User: The target is a bacterial histidine kinase.

Target sequence: MALILVIDDSTFQRHMIRTMVESAGHHVLEASNGREGLQLLGSKKPDCVLMDLIMPELNGFSMLKTFQGSHSKIPVVIVTADIQQSTYKQCLELGAVAVLNKPLRPDELHKTIQKALGVKDQAA

Starting minibinder: SNLSPEFQQRLKDAMAYAEAYYAEAVKTDGGPAQRFLDGLRRLLEEAAEEAKDARDFVRRFREGSKQFPKKYEAGVELLIRTMESYLNQ

The predicted pose of the binder on its target:
Amino acid sequence: MALILVIDDSTFQRHMIRTMVESAGHHVLEASNGREGLQLLGSKKPDCVLMDLIMPELNGFSMLKTFQGSHSKIPVVIVTADIQQSTYKQCLELGAVAVLNKPLRPDELHKTIQKALGVKDQAA
Amino acid sequence: SNLSPEFQQRLKDAMAYAEAYYAEAVKTDGGPAQRFLDGLRRLLEEAAEEAKDARDFVRRFREGSKQFPKKYEAGVELLIRTMESYLNQ
């Protein structure tokens, strides 16, 4: 069981992701924007972050850059509707451990979370 | 309808998600998958019209969803559990 931070500005998408993550036996913290996400990252120390790439004000690219500069070792999985190969490569270059396409499927999300948690364990 | 405008928007979001979730099934199965989606939309609309509140909606939607082929149950269950999460906010 791990603590997963979900950052997505869509109420429905965030609840959908929560439902899938809780089905895998994890606890969920929700943030509706990047600012709230950064606050929770610092105060609650989640084991993994699931983050929407496209958000108003502070998008996922900016968030990834912030994580790189903050000494955080917490693995970040990007969730996006953008299927372009360049987006995938950019996220990985900025330190994301994986990129998932919307609409999410529970089995793919569960496997990705397990991989991310394994990366966290190795980096510790 | 006895459902709040906010909850009604969540139902529209849920149907849009279902259409995306099953898009590949429609491409490969054609008619049967489309009939399933049409039935799902009808169930959602009927349950919304008849429900006295959001909790009653979820109960009606879950019961009616038993009519659908088992092969589609994973996405339907995800929708039901997501709507249940709104009841616990």

All structures and binding effects discussed here are computed predictions, not laboratory measurements. What does A54P do to the binder?

Expert: It ranks about level with the starting design, which remains the reference. Binder Ala54, in helix 2, has no steady contact with the target. Proline can strain a helix, but the variant has no reliably modelled pose, so its structural effect is unclear.

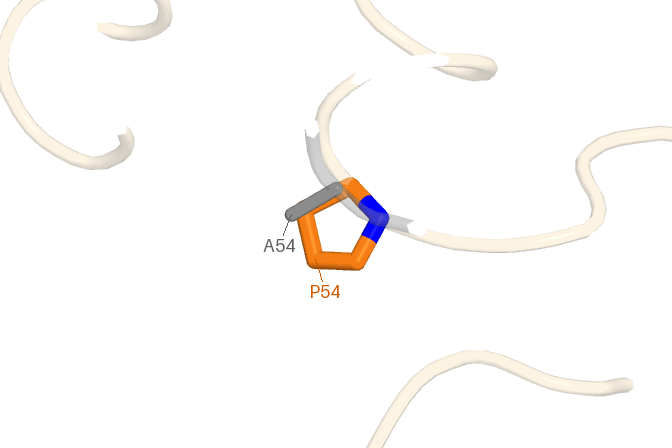
Close-up of A54P, with the old side chain gray and the new one orange; target residues, blue in these close-ups, are too distant to appear here. These views use one predicted model apiece and draw its polar contacts as dashes; the text counts only contacts that most of the models share.

User: How does R81Y fare, in helix 3?

Expert: It is predicted to diminish binding. Binder Arg81 lies against target Thr19 and hydrogen bonds to target Ser23. A rigid aromatic ring may fit there less easily than flexible arginine, though the variant's placement is uncertain.

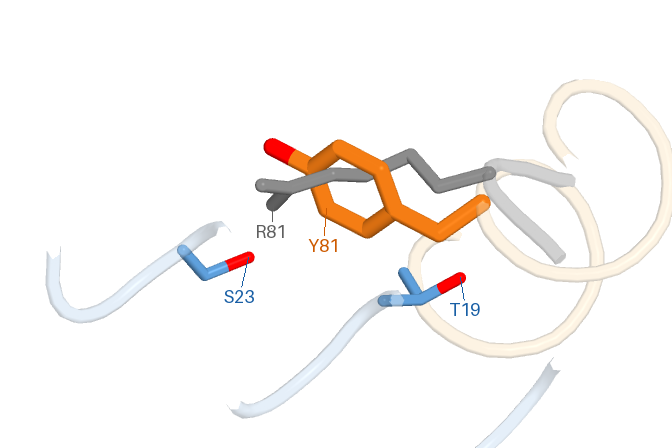
R81Y overlaid on the reference pose, with target Thr19 and Ser23.

User: What about V58E, in helix 2?

Expert: This variant ranks worse. Binder Val58 makes no consistent target contact, and no dependable pose emerges with glutamate, so contacts don't explain the result. A charge replacing a hydrophobic side chain might unsettle the binder's own fold.

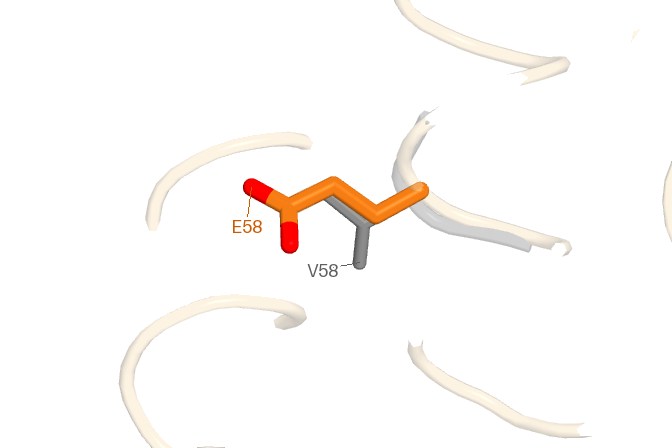
V58E overlaid on the reference pose, with no target residue near enough to draw.

User: And R81D?

Expert: It also ranks worse. Aspartate is short and negatively charged, and may be a poor neighbor for target Thr19 and Ser23, which arginine touches. It also tends to weaken helices. Both explanations are inferences, since this complex is not modelled with confidence.

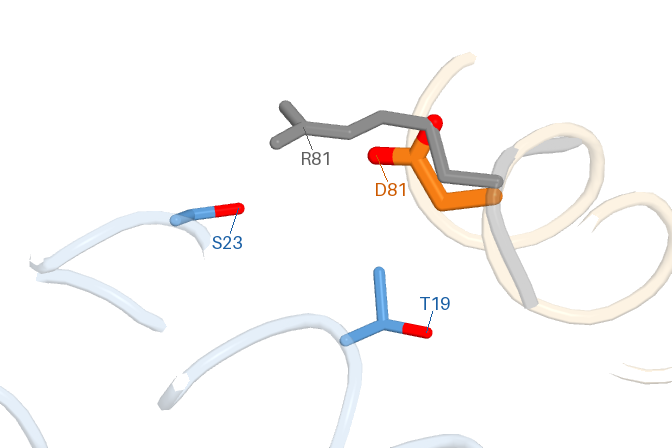
R81D placed on the reference pose beside target Thr19 and Ser23.

User: What happens with G75F, in helix 3?

Expert: It is predicted to boost binding and becomes the reference. Neither glycine nor phenylalanine steadily touches the target here, although binder Tyr21 gains packing against target Pro103. The benefit may be indirect: replacing glycine could steady the helix or fill space within the binder.

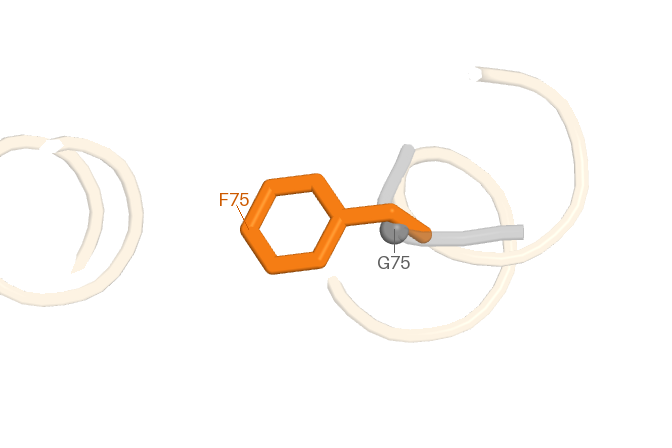
G75F, with no target residue within drawing distance.

User: With Phe75 in place, what does Y17M do in helix 1?

Expert: It ranks far worse. Binder Tyr17 nestles against target Phe12, Met16 and Pro103 and hydrogen bonds to the backbone of target Leu104. The methionine variant has no trustworthy pose, but losing both the ring and the hydroxyl plausibly accounts for the drop.

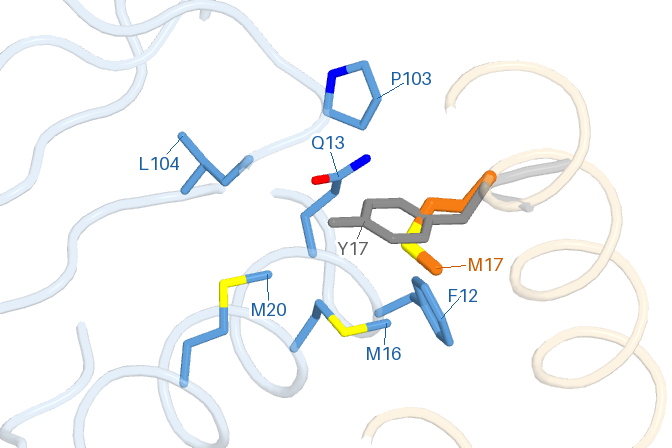
Y17M overlaid on the reference pose, with target Phe12, Met16, Pro103 and Leu104 among the residues shown.

User: How about A20G, a turn further along?

Expert: The change is predicted to diminish binding. Binder Ala20 rests its methyl group on target Pro103, which glycine only grazes. Binder Arg81 also loses its packing against target Thr19. The methyl probably supplies a close fit while helping to keep the helix firm.

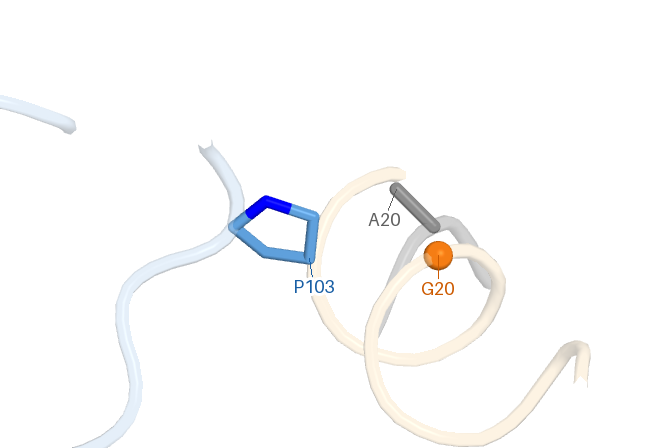
A20G beside target Pro103.

User: What is the result of L79F, in helix 3?

Expert: It ranks far worse. Binder Leu79 only brushes target Phe12 and Met16, and the variant cannot be placed confidently. Light contact need not mean spare room: the larger ring may crowd the interface or the binder's core.

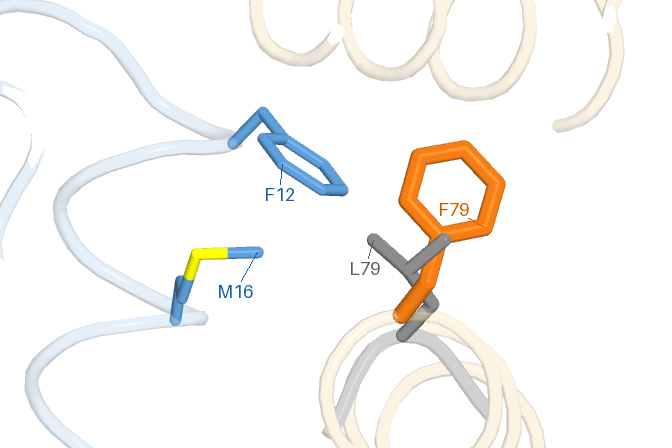
L79F with target Phe12 and Met16.

User: And Y21S, in helix 1?

Expert: This is predicted to diminish binding sharply. Binder Tyr21 lies against target Pro103 and Arg105, and its backbone hydrogen bonds to that arginine. Serine could in principle keep the backbone bond, so lost ring packing is the likelier cause, though the new pose is unresolved.

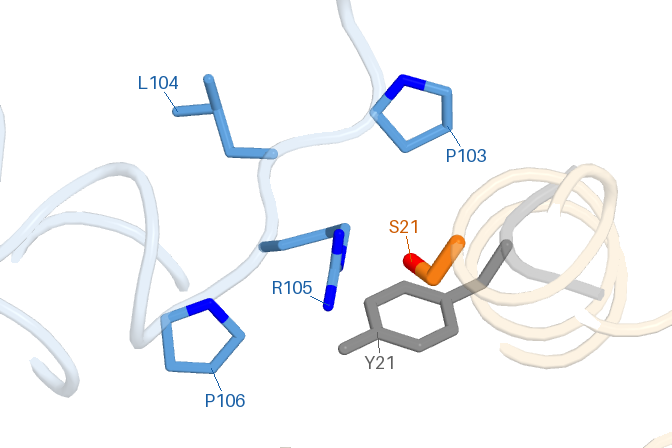
Y21S with target Pro103, Leu104, Arg105 and Pro106.

User: How does R81Y compare now that the reference carries Phe75?

Expert: Here it ranks far worse. In this reference, binder Arg81 leans on target Thr19, while tyrosine again leaves the pose uncertain. A setback in both backgrounds suggests that the bulky ring suits this position poorly.

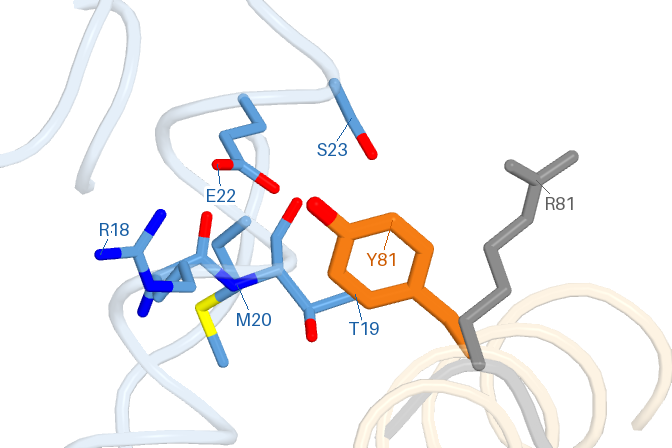
R81Y overlaid on the reference pose, near target Arg18, Thr19, Met20, Glu22 and Ser23.

User: What does R10Q do, in helix 1?

Expert: It ranks better, so Gln10 joins Phe75 in the reference. Both arginine and glutamine sit against target Thr11, so the contacts offer no clear explanation. A shorter, uncharged side chain may simply be easier to accommodate.

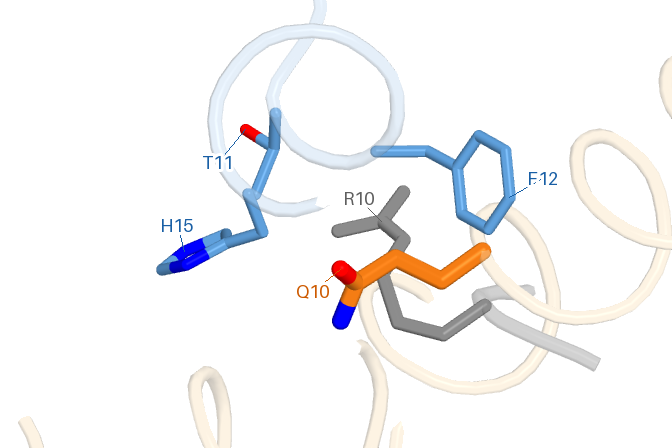
R10Q with target Thr11, Phe12 and His15.

User: What about Y17S?

Expert: The variant ranks far worse. Binder Ser17 hydrogen bonds to target Gln13, but gives up tyrosine's packing against Phe12, Met16 and Pro103 and its bond to the Leu104 backbone. Binder Tyr21 gains a hydrogen bond to target Arg105, while binder Ala20 loses its packing against Pro103. The new polar contacts apparently cannot replace what tyrosine provides.

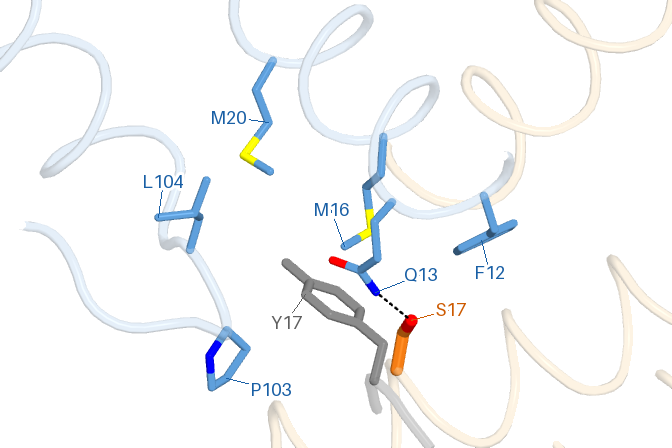
Y17S among target residues including Phe12, Gln13, Met16, Pro103 and Leu104.

User: How does L78F do, in helix 3?

Expert: Predicted binding is essentially unchanged, and the reference keeps Leu78. Either side chain covers target Met16, Thr19 and Met20, although with phenylalanine binder Arg81 no longer rests on Thr19. This largely hydrophobic patch seems to accept a ring without rewarding it.

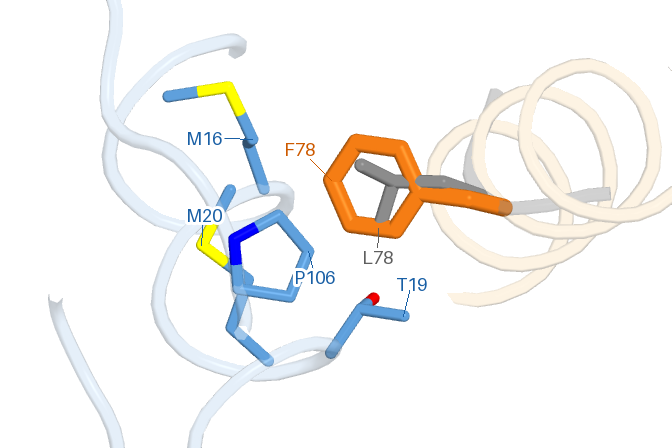
L78F with target Met16, Thr19, Met20 and Pro106.

User: And Q10F?

Expert: It ranks far better and becomes the reference. Where binder Gln10 meets only target Thr11, Phe10 reaches Thr11, Phe12 and His15. Binder Leu79 also gains packing against target Phe12, and binder Ser85 against target His15. The phenyl ring probably complements these aromatic neighbors and helps both binder helices settle around them.

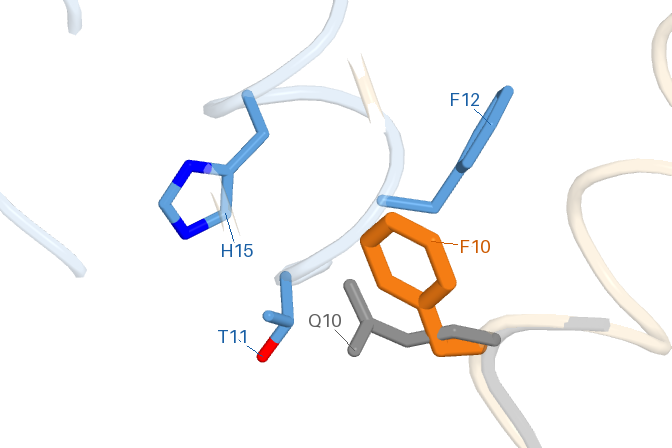
Q10F with target Thr11, Phe12 and His15.

User: What comes of T82I, in helix 3?

Expert: It ranks about the same, so Thr82 stays. Isoleucine keeps threonine's contacts with target Phe12, His15 and Met16 and adds Thr19. However, binder Leu78 trades target Thr19 and Met20 for Pro106, and binder Leu79 loses its packing against Phe12. The gains and losses may cancel.

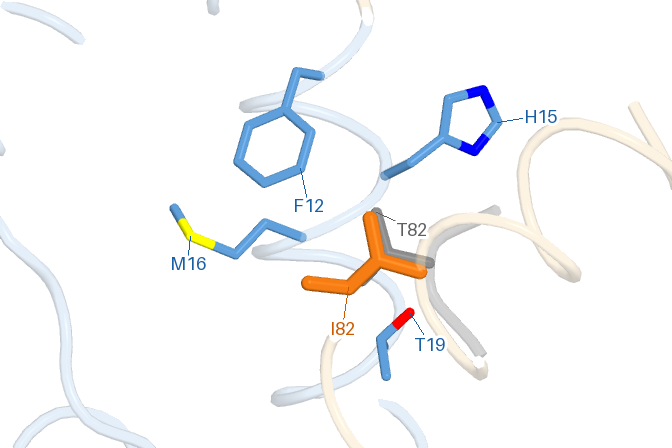
T82I with target Phe12, His15, Met16 and Thr19.

User: What does Y21F do?

Expert: It makes no appreciable difference to predicted binding, and Tyr21 is retained. Phenylalanine preserves both the packing against target Arg105 and the backbone hydrogen bond to it. Together with Y21S, this suggests that the ring matters and the hydroxyl is dispensable.

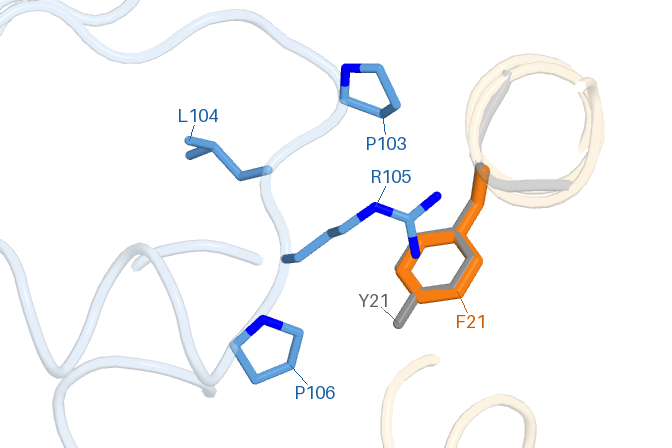
Y21F with target Pro103, Leu104, Arg105 and Pro106.

User: How about R81G?

Expert: The ranking holds about steady, leaving Arg81 in the reference. Arginine's packing against target Thr19 and hydrogen bond to Ser23 give way to a bond from the glycine backbone to Thr19. Arginine thus seems inessential, at least in this background. Tyrosine and aspartate may have suffered more from what they introduced than from what they removed.

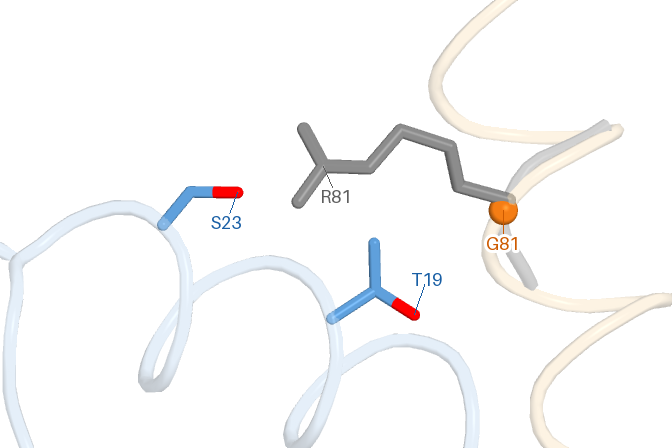
R81G with target Thr19 and Ser23.

User: And Q89N, in the loop at the binder's C-terminus?

Expert: It ranks on a par with the reference and is not carried forward. Binder Gln89 lies against target His15 and hydrogen bonds to it, whereas the shorter asparagine only skims target His15 and Arg18. These terminal contacts appear to contribute little.

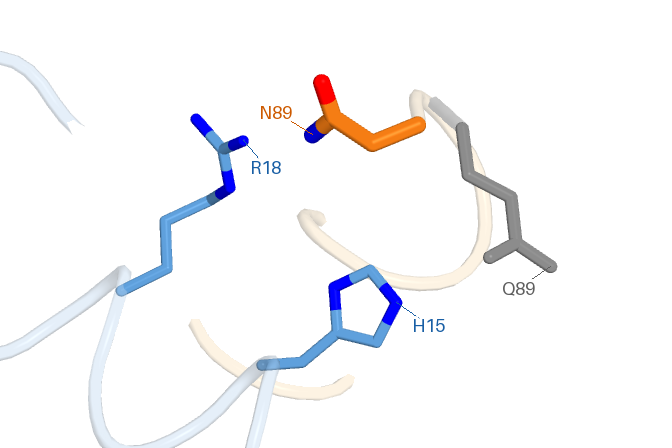
Q89N with target His15 and Arg18.

User: Which design is best overall?

Expert: The one carrying R10F+G75F, with Phe10 reached by way of glutamine. It ranks far better than the starting design, and its interface is predicted with confidence.

Its sequence: SNLSPEFQQFLKDAMAYAEAYYAEAVKTDGGPAQRFLDGLRRLLEEAAEEAKDARDFVRRFREGSKQFPKKYEAFVELLIRTMESYLNQ

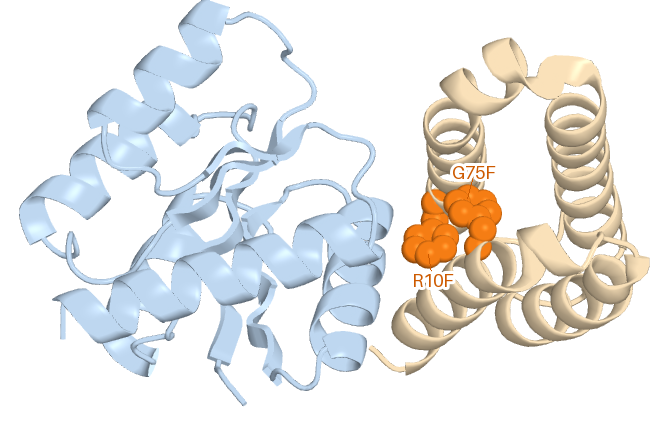
The whole final complex, with the target pale blue, the binder pale orange and the side chains changed by R10F+G75F as orange spheres.

User: What does this target want from a binder?

Expert: The predictions favor aromatic side chains along binder helix 1. Phe10 covers target Thr11, Phe12 and His15. Tyr17 spans target Phe12, Met16 and Pro103 while bonding to the Leu104 backbone. Tyrosine or phenylalanine at binder position 21 lies against target Arg105, and nearby Ala20 suits target Pro103 better than glycine does.

In binder helix 3, they favor phenylalanine over glycine at 75, probably for internal support. Leucine or phenylalanine at 78 and threonine or isoleucine at 82 serve about equally against the target helix bearing Met16 and Thr19. The side-chain hydrogen bonds of binder Arg81 and Gln89 seem optional.

The binder changes they disfavor are methionine or serine at 17, serine at 21, glycine at 20, phenylalanine at 79, tyrosine or aspartate at 81, and glutamate at 58, away from the interface.